# Fitting a nanobody to a hydroxylase's strands and loops

The binder covers a stretch of β-strands and adjoining loops, a mix of aromatic, aliphatic and charged residues, on the Fe2OG dioxygenase domain of the PKHD-type hydroxylase Tgr7_2199 from Thioalkalivibrio sulfidiphilus.

Target sequence: KLSGAFFARYLPGMQYGAHVDDPVMGPEGGRYRTDVSVTVFIGEPQSYEGGELVVETDFGEQQVKLPAGHAVIYPSSSLHRVSPVTGGERLVAVAWAES

Starting nanobody: QVQLVESGGGSVQPGESLRLSCQASGRGANLEAMAWYRQAPGKQRELVARIFRSGVELYGDSAWGRFTISRDNTRNTVYLQMTSLNVEDTAVYYCNGNHSRSMRGGGGYGYWGRGTQVTVSS

In silico complex, binder last:
Amino acid sequence: KLSGAFFARYLPGMQYGAHVDDPVMGPEGGRYRTDVSVTVFIGEPQSYEGGELVVETDFGEQQVKLPAGHAVIYPSSSLHRVSPVTGGERLVAVAWAES
Amino acid sequence: QVQLVESGGGSVQPGESLRLSCQASGRGANLEAMAWYRQAPGKQRELVARIFRSGVELYGDSAWGRFTISRDNTRNTVYLQMTSLNVEDTAVYYCNGNHSRSMRGGGGYGYWGRGTQVTVSS
């Protein structure tokens, strides 16, 4: 099951610190499990500076900054962060799914 | 103890705009996250938008493209600029604030305002 999309917008000077995603989403009475995090890139990578999604994996940190319309899928339990945006605007849609 | 007070609600016609404001006051009013939720008759309360102290904005599907959230950290105030309103936007809009840095967690926790009515009708 895939959650509805939420749209996240970063302007210059913004970042998101290292964290893992909540394994359960939704309001009381409508909660559901989330095993997988999904990020869909909306802005083109050359339209903003910085703003890489950094995911910790068994093979080290992976930096992800994909073309518009592309998605990355990673375990919600993975430590991840968004590096500082230093120019332009980082726009992504985020969603979560049960695996 | 944090108090949240909304203002700016009212009645408008489809296609018009409204700007909501919510001011936090009291001990601890420097909240990590501030958000707008809404509840239409017969529906569950849903996240409209959230903004963090850092300025990062998060929008629910219903708000994307039409609404803009912003905050003034020196006044502990959050705003929701609503444009292109339609009848489905009719709801009580609630201000929420908490100390969570979670982008999708923490919803429903923290402090709540009493709500402000927005009515869109022709």

Numbering runs sequentially along each chain, without an antibody scheme. All structures and binding effects here are computed predictions, with nothing measured experimentally. Each trial makes substitutions in the best binder so far, called the parent.

## The CDR2 strand and the CDR3 loop

Problem: Binder Ser102 grazes target Tyr16. What does S102D do?

Solution: It is predicted to be neutral and is not kept. Asp102 sits near the like charge of target Asp22, apparently at little cost.

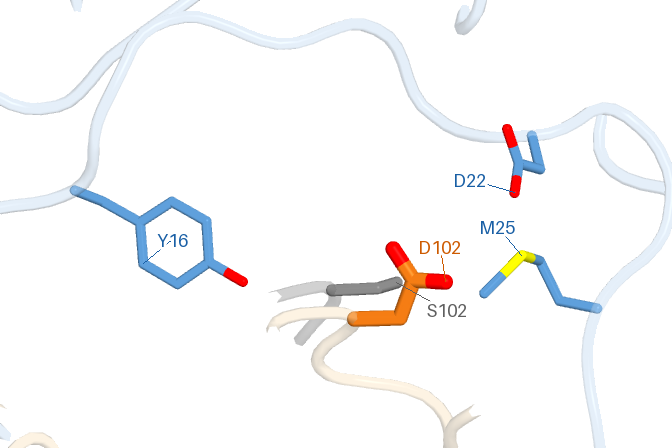
S102D is shown with the old side chain gray, the new one orange, and target Tyr16, Asp22 and Met25 blue. Each close-up shows one of several predicted models, with close polar atoms joined by dashes; the text goes by what most predictions agree on, which may be fewer bonds.

Problem: Binder Leu58 rests against target Phe6 and Ala8, while binder Met103 touches target Tyr16 and hydrogen-bonds to it through its backbone. How do L58R and M103V fare together?

Solution: Predicted affinity falls sharply, and the parent stays. No reliable binding geometry emerges. A charge on a nonpolar patch may be costly, but either substitution could be responsible.

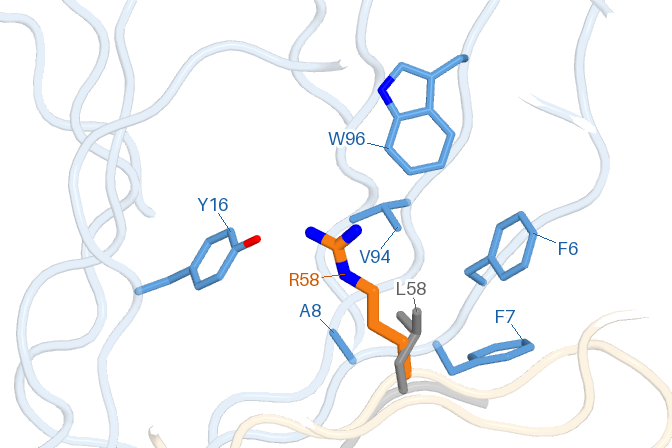
L58R is shown with target residues including Phe6, Ala8 and Trp96.

Problem: Binder Tyr109 has no lasting contact with the target. Does Y109F matter?

Solution: Predicted affinity holds level, and the parent remains. Phe109 also makes no consistent contact, suggesting that the hydroxyl is dispensable.

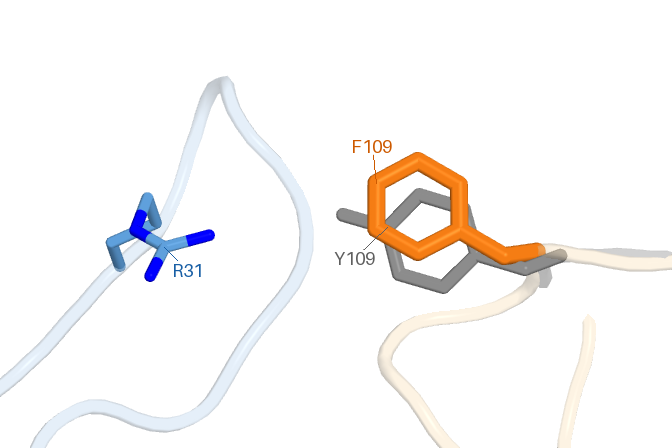
Y109F appears with target Arg31.

Problem: L58V shortens the side chain against target Phe6 and Ala8, and S102A removes a hydroxyl near target Tyr16. What follows?

Solution: The pair is predicted to be neutral and is set aside. Val58 preserves both contacts, which may suffice, while Ala102 brushes target Val20 and Asp22.

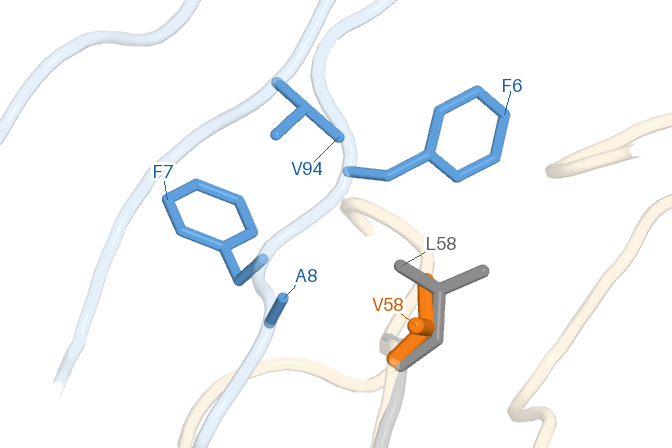
L58V is drawn with target Phe6, Phe7, Ala8 and Val94.

Problem: Binder Tyr59 pairs with target Phe7 through a hydrogen bond between backbones. What happens with Y59E?

Solution: It is predicted to destabilize the complex greatly, so Tyr59 stays. No dependable arrangement is found. Perhaps the ring supports the binder strand that presents this bond.

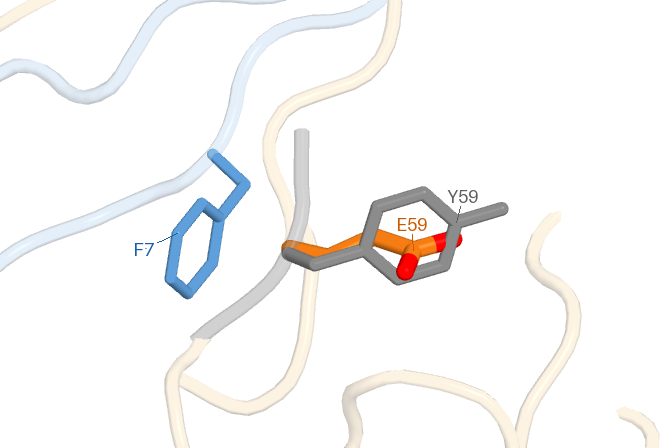
Y59E appears with target Phe7.

Problem: How does L58M affect the packing against target Phe6 and Ala8?

Solution: Predicted affinity is essentially unchanged, and Leu58 remains. Met58 touches target Phe6 and Trp96, apparently trading one nonpolar contact for another.

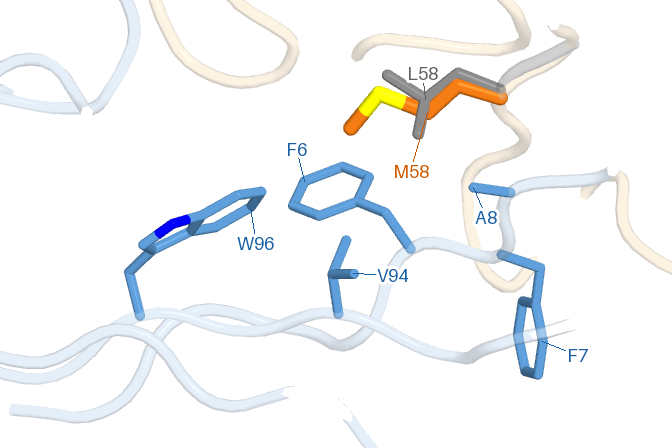
L58M is shown with target residues including Phe6, Ala8 and Trp96.

Problem: Binder Glu57 lies against target Arg9, with both a salt bridge and a backbone hydrogen bond. What does E57Y do?

Solution: Predicted affinity decreases steeply, and the parent stands. The binder cannot be placed reliably, plausibly because tyrosine cannot replace the charge pairing.

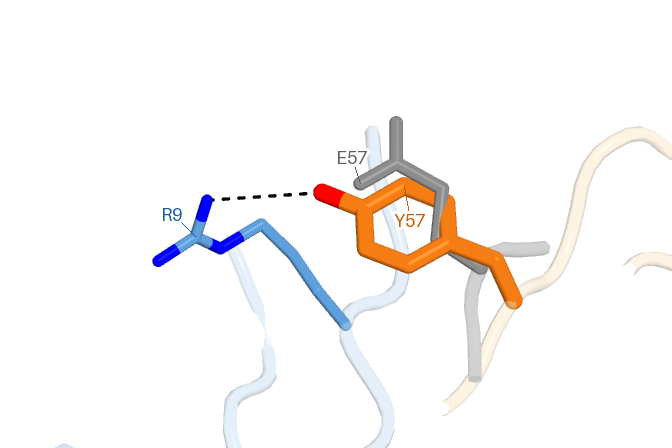
E57Y is drawn with target Arg9.

Problem: Binder Val56 contacts target Tyr10 and Met14, and binder Leu58 covers target Phe6 and Ala8. What of V56L with L58A?

Solution: The pair is inferior by the score and is dropped. No trustworthy complex emerges. Leucine may crowd its site, or alanine may leave a gap.

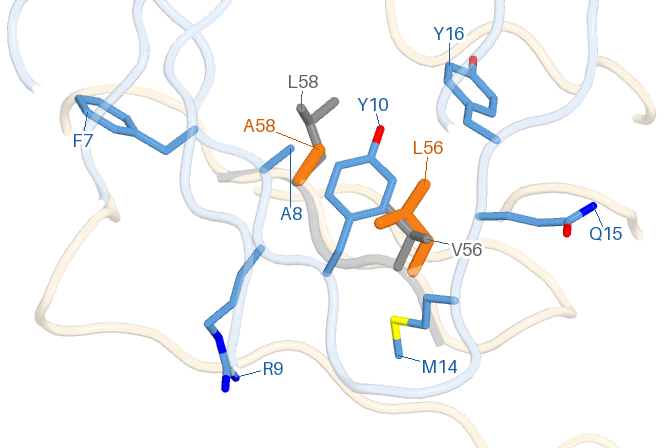
V56L and L58A appear with target residues including Ala8, Tyr10 and Met14.

## Contacts around the target's aromatic residues

Problem: The backbone of binder Arg101 hydrogen-bonds to target Tyr16. Binder Arg104 lies against target Asp21, Asp22, Met25 and Trp96, bonding to the Asp22 backbone. What do R101L and R104F do?

Solution: Predicted affinity rises, and this design becomes the parent. Leu101 keeps its backbone bond, and Phe104 nestles against target Phe6, Met25 and Trp96. Binder Ser102 gains a hydrogen bond to target Asp22, and binder Phe52 meets target Tyr16. An aromatic ring probably suits the nonpolar cluster, though neither substitution is tested alone.

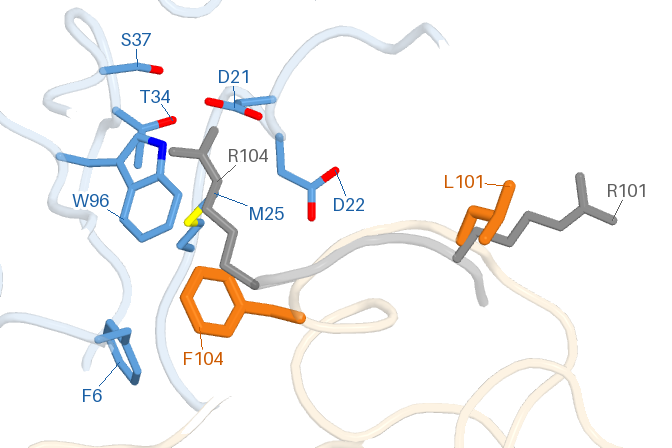
R104F and R101L are shown with target residues including Phe6, Met25 and Trp96.

Problem: Y59G removes the side chain from the residue whose backbone pairs with target Phe7. What results?

Solution: It is predicted to be deleterious and is discarded. The backbone bond survives, but binder Leu58 loses target Phe6. As with glutamate, losing the ring may unsettle the strand.

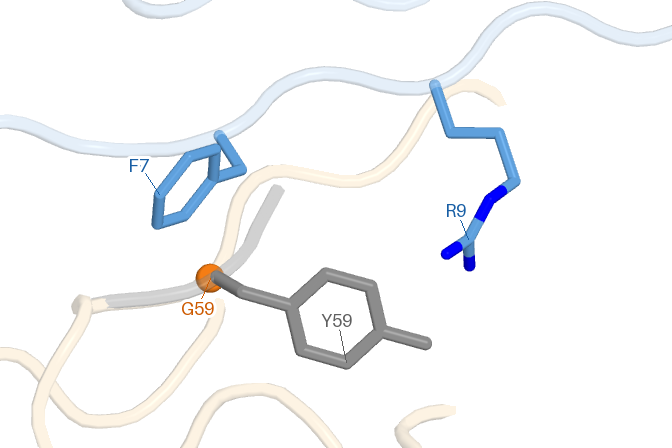
Y59G appears with target Phe7 and Arg9.

Problem: Binder Met103 now touches target Tyr16 and Trp96, still bonding to Tyr16, and binder Gly106 skims target Asp22. How do M103L and G106S fare?

Solution: They are level with the parent by the score and are not kept. Leu103 loses the hydrogen bond but contacts both rings, which may be enough. Ser106 makes no persistent contact.

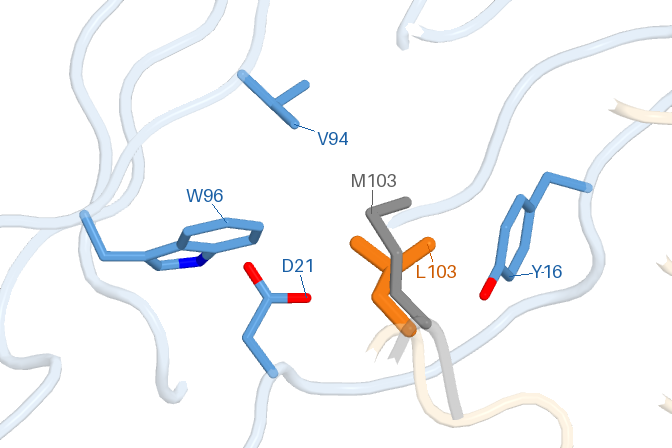
M103L is drawn with target Tyr16, Asp21, Val94 and Trp96.

Problem: Binder Gly55 only just reaches target Met14. What does G55S do?

Solution: Predicted affinity falls, so Gly55 stays. Ser55 makes fuller contact with target Met14, which does not explain the loss. The binder's backbone may need glycine's conformational freedom here.

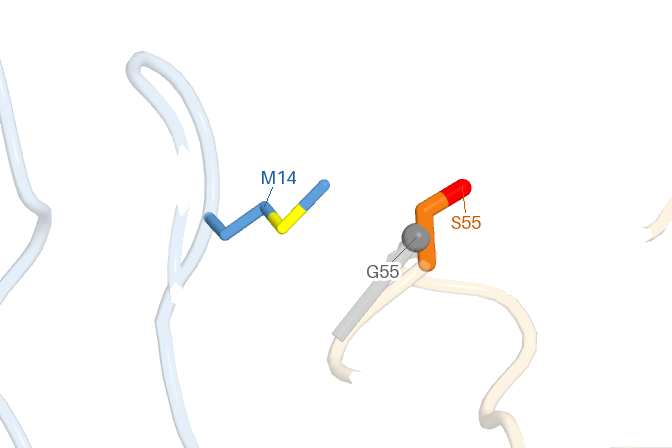
G55S appears with target Met14.

Problem: Binder Met103 contacts target Tyr16 and Trp96, with a backbone bond to the former. What happens with M103P?

Solution: Predicted affinity increases greatly, making this the new parent. Pro103 gives up target Tyr16 and sits against target Asp21 and Trp96. Binder Leu101 gains packing with target Tyr16 and Gly17, and binder Ser54 bonds to the backbone of target Gln15. Proline restricts backbone rotation and may hold CDR3 in a shape that fits.

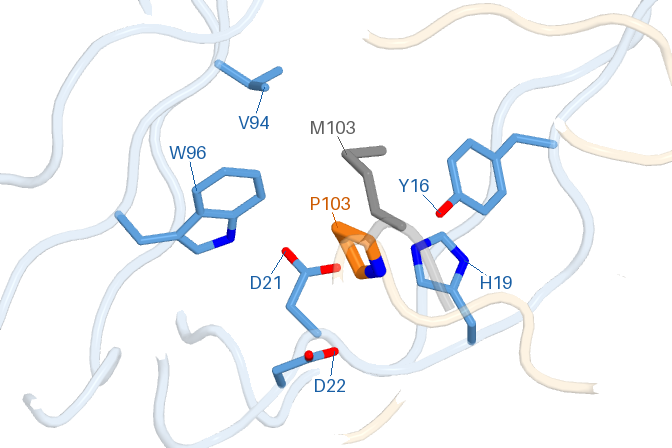
M103P is shown with target residues including Tyr16, Asp21 and Trp96.

## The target's loops and charged residues

Problem: Binder Glu57 forms a salt bridge with target Arg9, and binder Pro103 meets target Asp21 and Trp96. What do E57K and P103D do?

Solution: Together they are predicted to destabilize the complex, and the parent stays. Lys57 retains the backbone bond without the salt bridge, and Asp103 lies near target Asp22. Like charges could repel at either site.

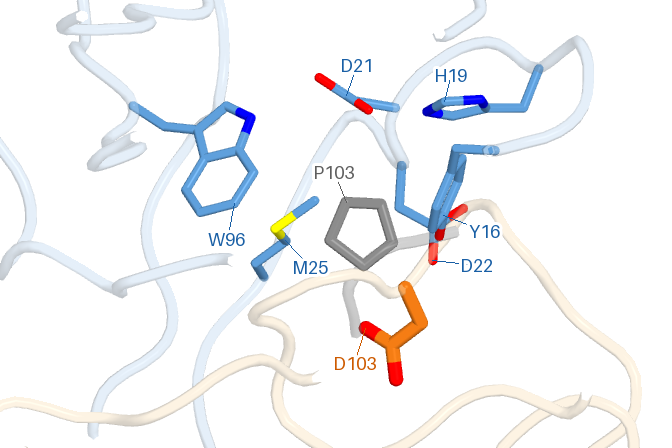
P103D appears with target residues including Asp21, Asp22 and Trp96.

Problem: Binder Gly55 grazes target Met14, while binder Leu101 covers target Tyr16, Gly17 and His19. What follows from G55V with L101N?

Solution: The pair is far inferior by the score and is dropped. Val55 touches target Gly13 and Met14 and pairs with the backbone of target Leu11, but Asn101 scarcely reaches target Tyr16. Lost CDR3 contacts, a shifted CDR2, or both may be responsible.

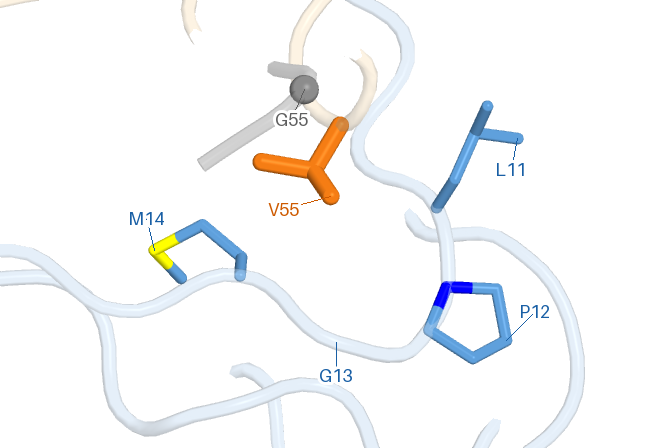
G55V is drawn with target Leu11, Pro12, Gly13 and Met14.

Problem: Binder Val56 meets target Tyr10 and Met14, and binder Leu101 spans target Tyr16, Gly17 and His19. How do V56I and L101I fare?

Solution: They are predicted to be neutral and are not adopted. Both isoleucines preserve those contacts, and Ile56 adds target Tyr16, although binder Phe52 and Ser54 lose theirs. Similar nonpolar shapes seem to serve equally well.

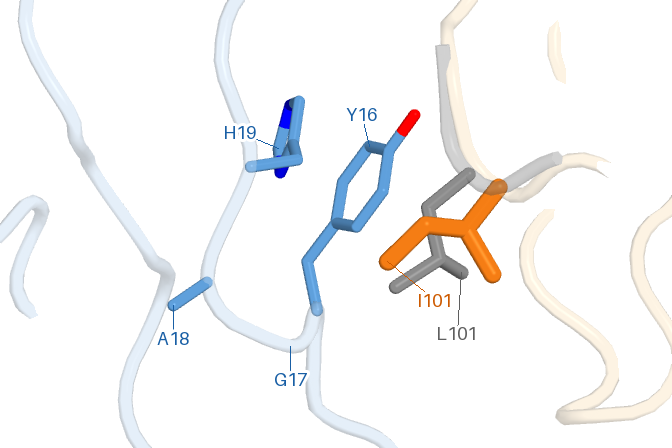
L101I appears with target Tyr16, Gly17, Ala18 and His19.

Problem: Binder Gly105 and Gly107 brush target Asp22, and Gly107 also grazes target Arg31. What do G105Y and G107K do?

Solution: Predicted affinity decreases, and both glycines stay. The new side chains make only glancing contact. Binder Leu101 loses target His19, and binder Phe104 loses its backbone bond to target Asp22, suggesting that added bulk shifts the loop.

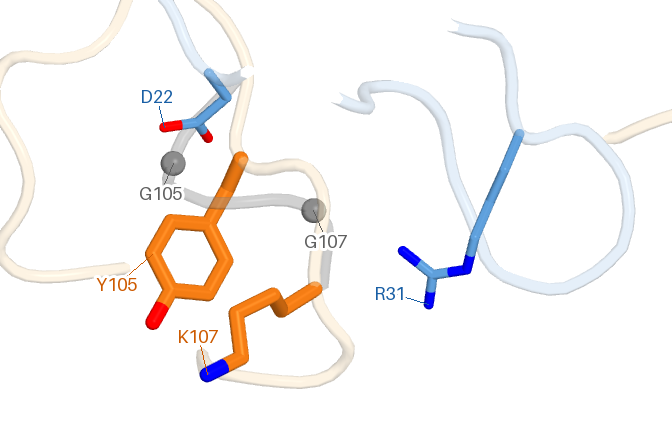
G107K and G105Y are shown with target Asp22 and Arg31.

Problem: What does G107E do at that position beside target Asp22 and Arg31?

Solution: Predicted affinity hardly moves, and the parent remains. Glu107 touches target Gly26 and hydrogen-bonds to its backbone, a gain perhaps offset by the cost of shedding water.

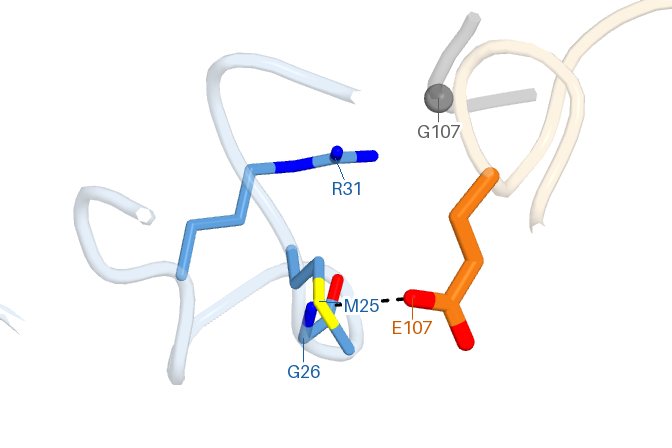
G107E is drawn with target Met25, Gly26 and Arg31.

## The whole interface

The best design carries R101L, M103P and R104F. It is far superior to the start by the score, and its interface is modelled with confidence.

Final sequence: QVQLVESGGGSVQPGESLRLSCQASGRGANLEAMAWYRQAPGKQRELVARIFRSGVELYGDSAWGRFTISRDNTRNTVYLQMTSLNVEDTAVYYCNGNHSLSPFGGGGYGYWGRGTQVTVSS

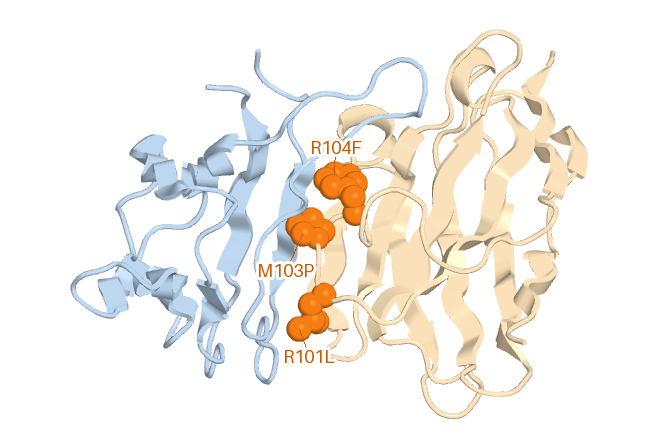
The final complex shows the target in pale blue, the binder in pale orange, and the side chains that differ from the start as orange spheres.

Along the target's strands, the predictions favor preserving CDR2. Binder Glu57 and Tyr59 pair with the backbones of target Arg9 and Phe7, with an acid preferred at 57 and tyrosine at 59. Binder positions 56 and 58 suit medium-sized nonpolar side chains, facing target Tyr10 and Met14, and Phe6 and Ala8, respectively.

In CDR3, they favor leucine or isoleucine at 101 against target Tyr16, proline at 103 against target Trp96, and phenylalanine at 104 among target Phe6, Met25 and Trp96. Only proline's predicted benefit is isolated by a single substitution.

The predictions argue against replacing binder Gly55, Glu57 or Tyr59. Less certainly, because these substitutions come in pairs, they discourage arginine or alanine at 58, a polar residue at 101, an acid at 103, and bulk at 105 and 107 together. An added contact does not by itself mean higher predicted affinity.